The target was a phosphoesterase from Thermotogaceae.

Target sequence: MKRFLLISDSHVPVRMASLPDEILNSLKEYDGVIGLGDYVDLDTVILLEKFSKEFYGVHGNMDYPDVKEHLPFSKVLLVEGVTIGMCHGWGAPWDLKDRLLKVFNEKPQVILFGHTHEPEDTVKAGVRFLNPGSLAEGSYAVLELDGGEVRFELKTL

Starting binder: QLPPRTYANAMLRFFKKIQASKGNRRLMLTIAFAELAKEMYDLIIRTGDKDAEKMYIDAMDYVFKNVKNPEIRKLIIEELKKQFSQ

Predicted structure:
């Protein structure tokens, strides 16, 4: 079993002065941390990288240029037999899931995304779409992967 | 992993944040600062980049000139020693 902290849209330092202590002090309790973009400064990414057991990140629309240079636009993970696509998302909220499906050469079982600031757990075209919401608005998630099973638990600050 | 200028700039931003913080957050920021310093040092040694070396020296000189709190200075030195002893 693997247990990940799943965060998106922290918007540090624009909307939050820094990562909350609750998040920062808990990073080592997870097997890893998945960051879905709009952090937005490099210092936030550095903290996530240095204090997580493992860190997997993609950049978002509002990320500063140094974050966009440091992290990829999209990423694919294979964890506990589950293929996971990561991409922040872009543009208008309508048809976003259709656009996200086109990001990946092979259809992942799960797509993790952000951008909308709306928590979401839905299925479209046989793919499960998971959005933890915005950390700046007090929303995050825990993702558990166990032998092909995917559990998604929304959390609030 | 980062460009030399990005390392130097991050070290200086972390130094500012260390001085504005306390408790466990200060410790975590100081560990991050020391790790960035070690990573930049290793990059300089690996590449022989003289411009990166100058940026590193200037950043470290700035930090030790401008750390006014003896407890923070001690913490920075302790965390640097840990990184460079590994």
């Amino acid at each position: 079993m693997k247990r990940f902290l799943l965060i998106s849209d922290s918007h540090v330092p624009v909307r939050m002065a820094s990562l909350p202590d609750e998040i920062l002090n808990s990073l080592k309790e997870y097997d890893g941390v998945i960051g879905l973009g709009d952090y937005v400064d490099l210092d936030t990414v550095i903290l996530l990288e240095k204090f997580s057991k493992e860190f997997y990140g993609v950049h978002g629309n509002m990320d500063y240029p140094d974050v966009k240079e440091h992290l990829p636009f999209s990423k694919v993970l294979l964890v506990e037999g589950v293929t996971i696509g990561m991409c922040h998302g872009w543009g208008a909220p309508w048809d976003l899931k259709d656009r996200l499906l086109k990001v990946f050469n092979e259809k992942p079982q799960v797509i993790l995304f952000g951008h909308t600031h709306e928590p979401e757990d839905t299925v479209k075209a046989g793919v499960r779409f998971l959005n933890p919401g915005s950390l700046a608005e007090g929303s995050y998630a825990v993702l558990e992967l166990d032998g092909g099973e995917v559990r998604f638990e929304l959390k609030t600050l | 992993q980062l460009p030399p200028r990005t390392y130097a700039n991050a070290m200086l931003r972390f130094f500012k944040k260390i001085q504005a913080s306390k408790g466990n957050r200060r410790l975590m920021l100081t560990i991050a600062f020391a790790e960035l310093a070690k990573e930049m040092y290793d990059l300089i040694i690996r590449t022989g980049d003289k411009d990166a070396e100058k940026m590193y020296i200037d950043a470290m000189d700035y930090v030790f000139k401008n750390v006014k709190n003896p407890e923070i200075r001690k913490l920075i030195i302790e965390e640097l020693k840990k990184q460079f002893s590994q």

All structures here, and all gains, losses and neutral effects, were computed rather than measured.

The first variant changed the binder's R to M at position 25, E to D at position 35 and L to Q at position 36, all in helix 2. In silico, its affinity fell far below that of the starting binder, which remained the parent sequence. R25 had formed a salt bridge with target D21 and hydrogen bonds to target S18 and the L19 backbone, a network methionine cannot reproduce. E35 had paired with target K50, and L36 had rested against target I46 and K50. The variant could not be placed reliably on the target, so its own contacts were unknown.

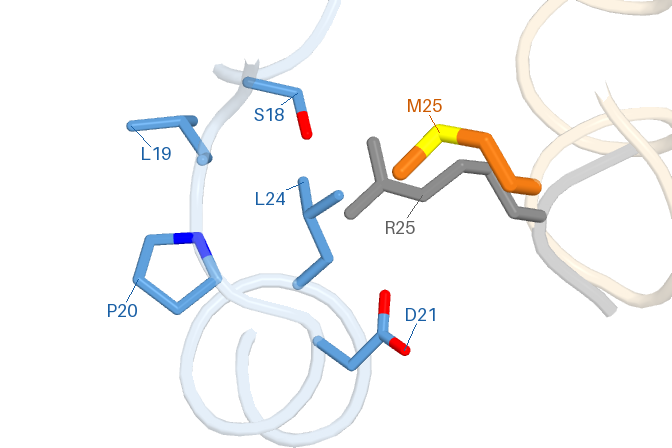
R to M at binder position 25, with the old side chain in gray, the new one in orange and target S18, L19 and D21 in blue. Each close-up shows one of several predicted models, with close polar atoms joined by dashes; some don't hold up in repeat predictions, and the text doesn't count them.

Where the binder took A to S at position 10, R to K at position 13 and R to P at position 25, predicted affinity dropped steeply. No dependable complex emerged. Lysine kept the charge that R13, in helix 1, had offered target D43, though with less reach. Proline removed the side chain that had engaged target D21 and may also have distorted helix 2.

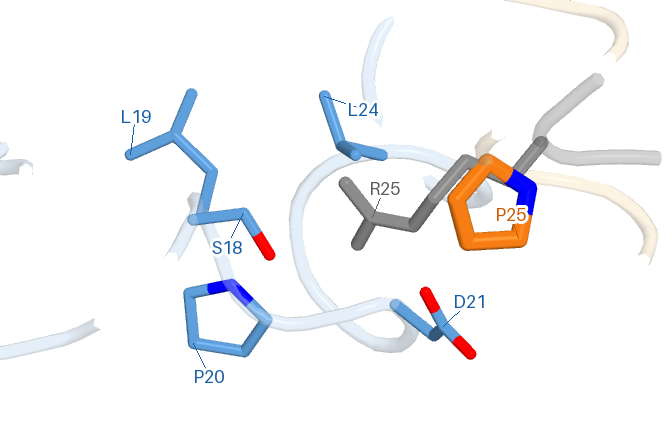
R to P at binder position 25, beside target S18, L19 and D21.

As a result of P to R at position 3, L to Y at position 29 and M to L at position 55, the binder's computed affinity increased. In the N-terminal loop, P3 had made no lasting contact, whereas R3 formed a salt bridge with target E69. Its neighbor L2, already against target H70, now also reached target L42. Y29 lay on target L47 as the leucine had, and position 55, in helix 3, stayed off the interface. A better anchored loop was a plausible explanation, although no substitution was tested alone. All three entered the parent sequence.

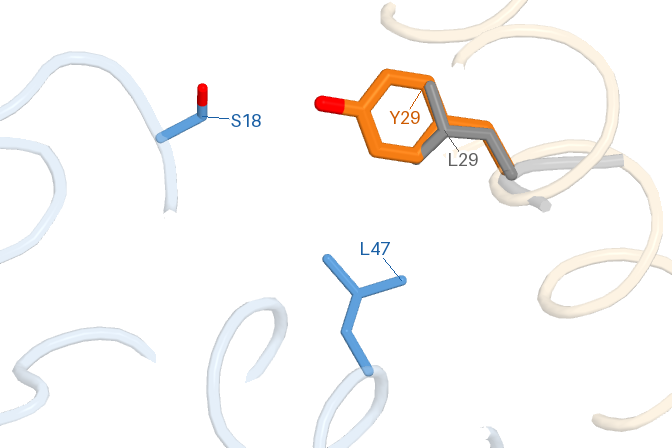
L to Y at binder position 29, with target S18 and L47.

In the variant with L to N at position 2, R to K at position 3 and A to F at position 10, modelled recognition of the target was far poorer than in the parent sequence. There was no trustworthy bound structure to inspect. Asparagine probably gave up leucine's nonpolar contact with target L42 and H70, and phenylalanine may have been too bulky where the binder's A10 had only grazed target D43 and I46.

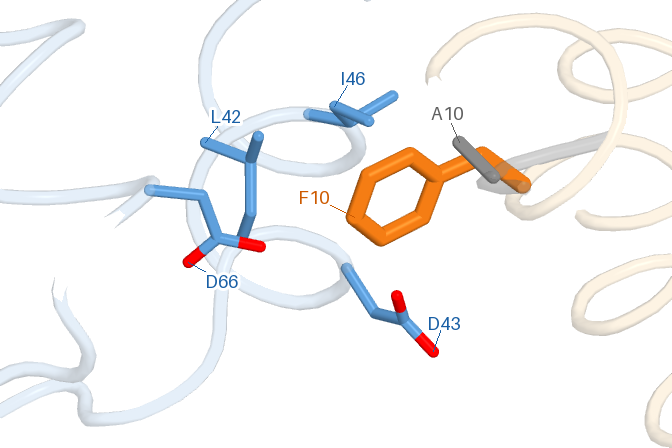
A to F at binder position 10, near target L42, D43, I46 and D66.

For L to N at position 2, T to W at position 6 and A to V at position 10, the prediction was that binding went sharply down. Helix 1 actually gained contacts, with W6 settling against target L42 and I46, and V10 against I46. However, the binder's N2 let go of the target, R3 lost its salt bridge to target E69, and L36 came off target I46. Either the added packing could not make up for a released loop, or the larger side chains themselves disturbed the fit.

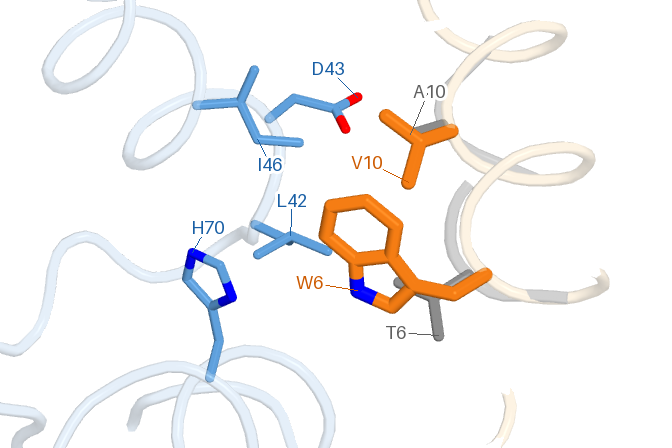
T to W at binder position 6 and A to V at position 10, with target L42, D43, I46 and H70.

With Q to E at position 19, N to Q at position 24 and A to H at position 37, affinity in silico was about on par with the parent sequence. The binder's N24 had hydrogen bonded to target N25, which the longer glutamine only brushed, and binder L36 lost contact with target K50. Positions 19 and 37 had no steady partner before or after. The hydrogen bond therefore looked dispensable, but the substitutions were not kept.

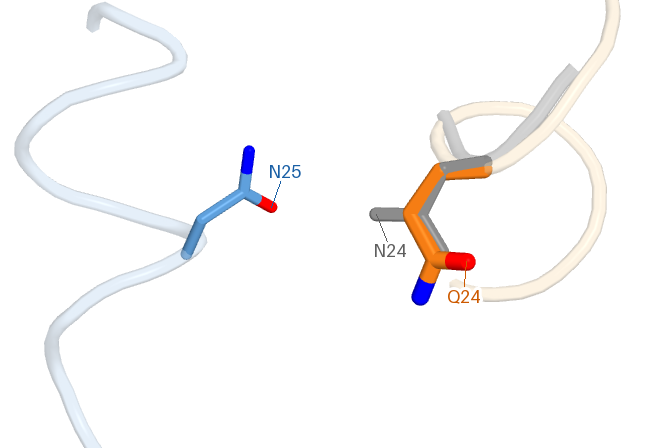
N to Q at binder position 24, next to target N25.

Where R to M at position 13, F to W at position 14 and R to K at position 25 were made, the binder's expected affinity plunged. Its placement became uncertain. Methionine could not keep the salt bridge to target D43, and tryptophan may have crowded the site F14 had filled against target D43, I46 and L47. Lysine preserved the charge at position 25, but lacked arginine's broad guanidinium group, which can donate hydrogen bonds to several partners at once.

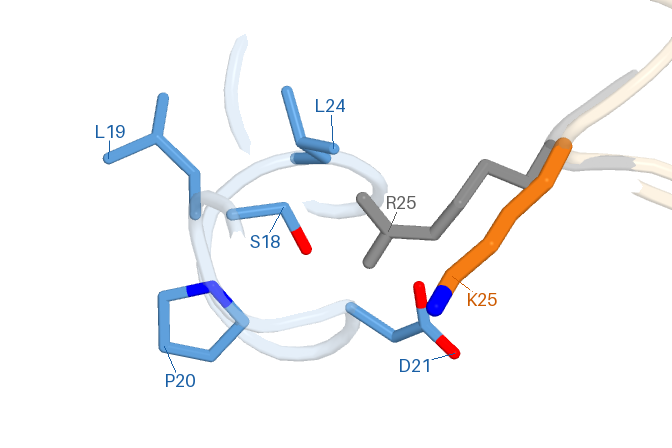
R to K at binder position 25, laid onto the earlier design's pose, with target S18, L19 and D21.

As a result of L to R at position 2, R to M at position 25 and Y to L at position 29, predicted affinity decreased greatly. No convincing binding mode remained. Leucine at position 29 had sat comfortably on target L47 in the starting binder, so suspicion fell more on the charge introduced beside target L42 and the loss of polar bonds around target D21.

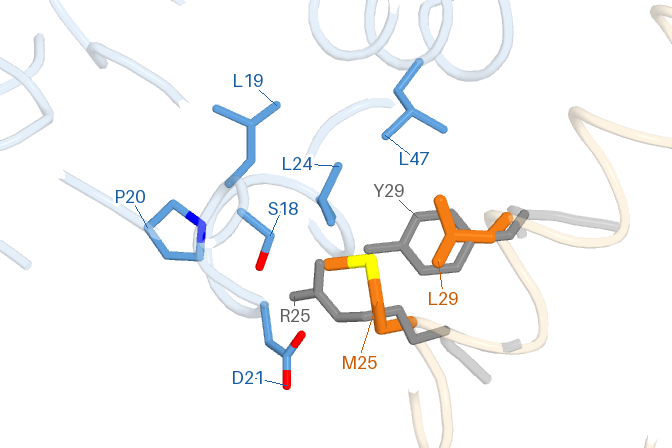
R to M at binder position 25 and Y to L at position 29, with target S18, L19, D21 and L47.

In the variant with L to K at position 12, E to M at position 35 and R to A at position 73, computed recognition improved over the parent sequence. The contacts did not readily explain this. M35 still lay against target K50, plausibly along its hydrocarbon stem, but the salt bridge from E35 was gone, as was the contact between binder L36 and that lysine. Positions 12 and 73, in helices 1 and 4, did not engage the target and may have acted through the binder's own fold. All three substitutions were carried forward.

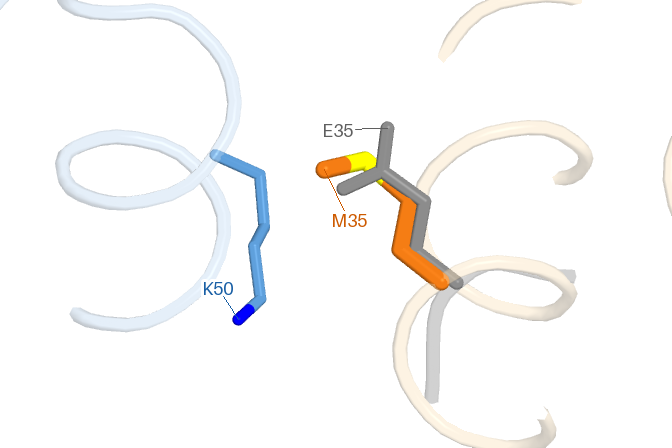
E to M at binder position 35, beside target K50.

The computed call for R to K at position 13, R to G at position 25 and L to F at position 36 was that binding went far down. With no reliable complex, the causes could only be inferred. Glycine removed the side chain serving target S18, L19 and D21, and tends to loosen helices. The shorter K13 may have reached target D43 less well, and F36 put a rigid ring where leucine had fitted against target I46.

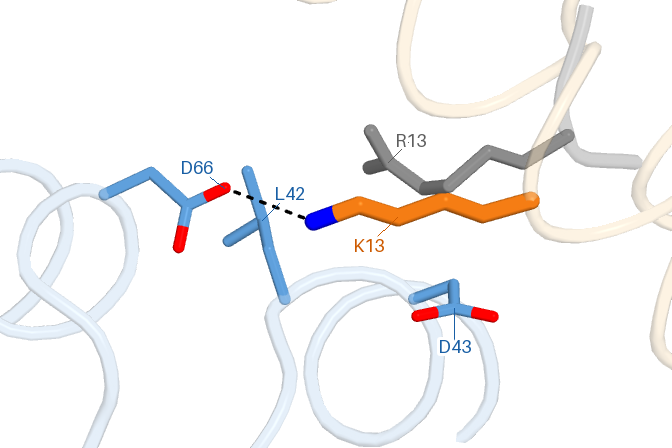
R to K at binder position 13, with target L42, D43 and D66.

After F to K at position 14, R to H at position 25 and E to L at position 39, affinity in silico declined severely relative to the parent sequence. The binder had no well-defined position on the target. Each substitution removed a chemical match: K14 brought a charge to the nonpolar target I46 and L47, the short and mostly neutral H25 was an unlikely partner for target D21, and L39 could not form a salt bridge with target K50.

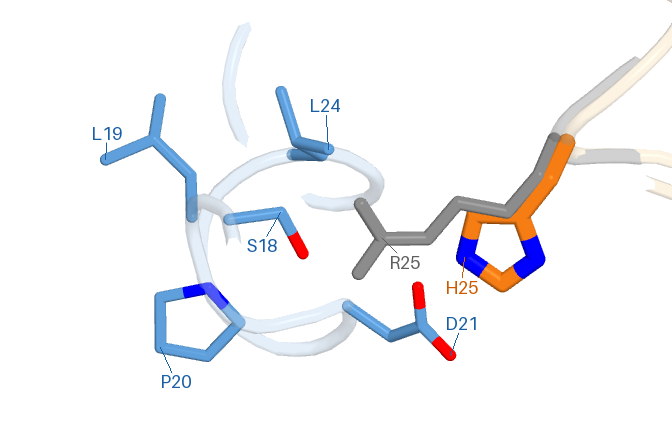
R to H at binder position 25, superimposed on the earlier design's pose, with target S18, L19 and D21.

Where the binder received L to S at position 2, R to K at position 3 and M to F at position 28, modelled affinity fell a long way. F28, in helix 2, covered target L24 and F51 as methionine had. The visible damage was in the loop, where neither S2 nor K3 held on to the target. As with asparagine earlier, a small polar residue at position 2 coincided with loss of the neighboring salt bridge, suggesting that leucine held the loop in place.

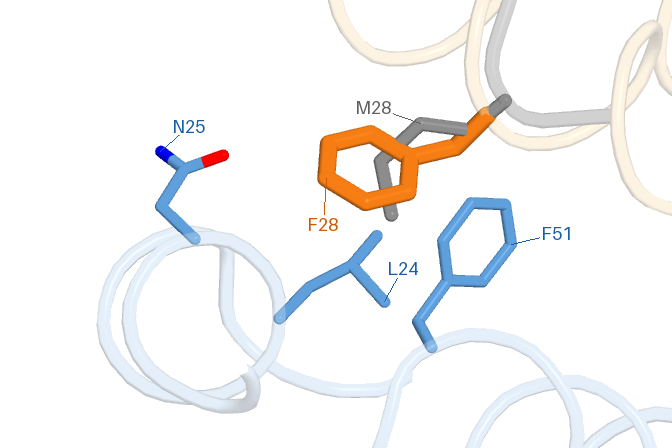
M to F at binder position 28, with target L24, N25 and F51.

Following R to K at position 3, M to Q at position 35 and D to E at position 42, the binder's predicted affinity roughly held. With L2 present, K3 kept the salt bridge to target E69, so lysine alone was unlikely to explain the previous loop's release. Q35 lay along target K50 much as methionine had, and binder position 42 stayed out of contact. The parent sequence was unchanged.

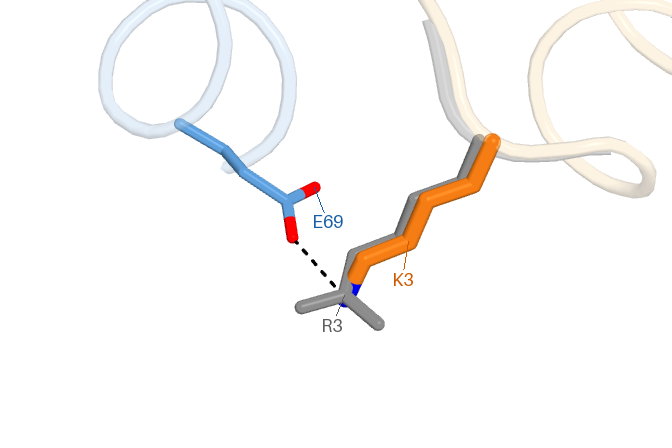
R to K at binder position 3, beside target E69.

In the variant with Q to E at position 19, N to Q at position 24 and K to I at position 81, recognition was predicted to be better than in the parent sequence. Again Q24 traded a hydrogen bond to target N25 for a glancing touch, and neither position 19 nor position 81, in helix 4, made steady contact. The first two substitutions had appeared in a neutral variant, which hinted at I81, but the parent sequence and the third substitution had both differed. The contacts left the gain unexplained. All three were kept.

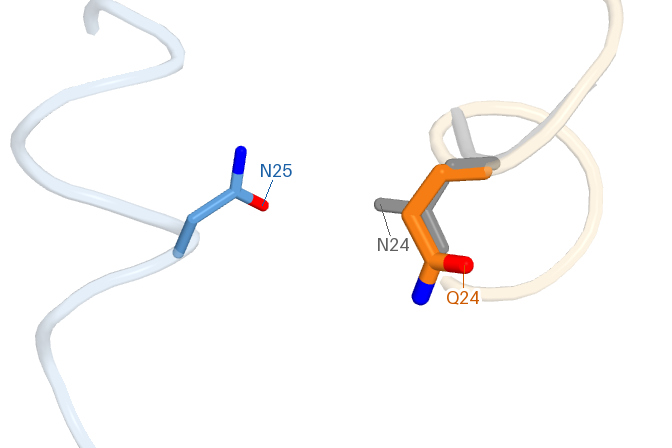
N to Q at binder position 24, shown with target N25.

For L to Y at position 2, Y to H at position 29 and M to Y at position 35, the modelled verdict was that binding went down. Y2 retained target L42 and H70, reached target I46, and hydrogen bonded to target E49 and H70. Y35 stayed on target K50, now joined by binder I31. Against that, the smaller, more polar H29 scarcely met target L47, and binder E39 lost its salt bridge to K50. Those losses may have outweighed the extra contacts in the loop.

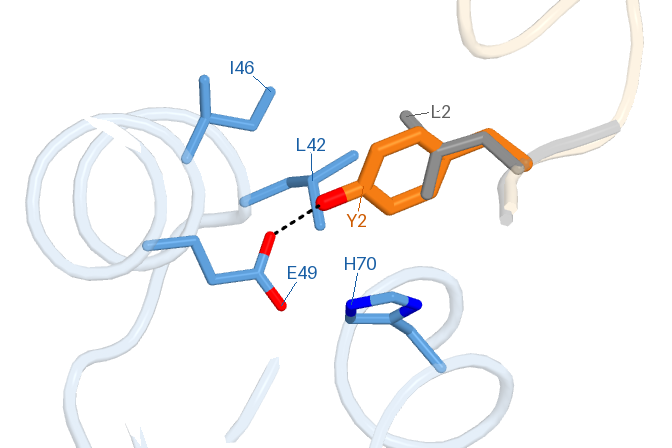
L to Y at binder position 2, with target L42, I46, E49 and H70.

With A to W at position 10, R to F at position 25 and M to E at position 28, affinity in silico ended up far below that of the parent sequence. No credible complex was obtained. Tryptophan may have crowded target D43 and I46, phenylalanine could not replace arginine's polar bonds, and glutamate placed a charge against the hydrophobic target L24 and F51.

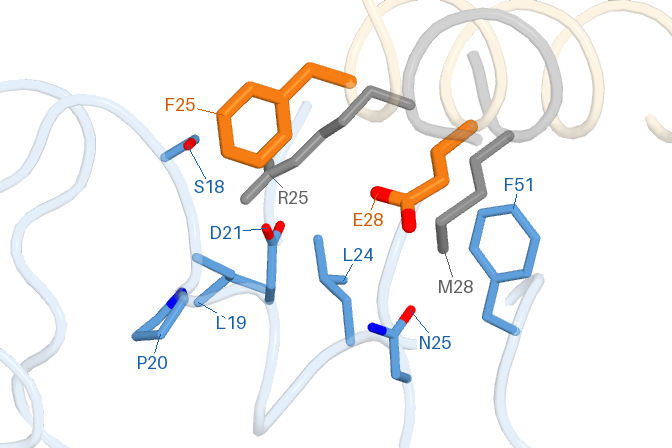
R to F at binder position 25 and M to E at position 28, with target S18, D21, L24 and F51.

The best design overall carried R3, K12, E19, Q24, Y29, M35, L55, A73 and I81 in place of the original residues. It was predicted to bind far better than the starting binder, with a confidently modelled interface.

Final binder: QLRPRTYANAMKRFFKKIEASKGQRRLMYTIAFAMLAKEMYDLIIRTGDKDAEKLYIDAMDYVFKNVKNPEIAKLIIEELIKQFSQ

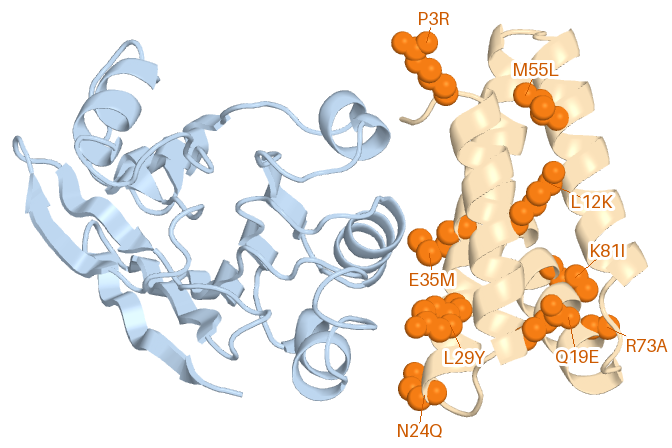
The final complex, with the target in pale blue, the binder in pale orange and the side chains that differ from the start as orange spheres.

Taken together, the predictions favored a binder that covered the target's nonpolar helical surface and paired with the charges around it. The covering came from hydrophobic or aromatic side chains: F14 on target I46 and L47, Y29 on target L47, L36 on target I46, M28 on target L24 and F51, and I31 on target F51. The pairing came from R25 at target D21, S18 and L19, from R13 and K17 at target D43, and from E39 at target K50. In the binder's loop, the predictions favored leucine at position 2 against target L42 and H70, followed by arginine or lysine for target E69. Binder position 35 accepted methionine or glutamine along target K50, and position 24 did not appear to need its hydrogen bond.

The changes the predictions argued against most were replacing the binder's R25, even with lysine, putting a small polar or charged residue at position 2, and enlarging A10. Variants altering R13, F14, M28 or L36 also fared very poorly. Because substitutions always came in groups, these were recurring patterns rather than isolated effects.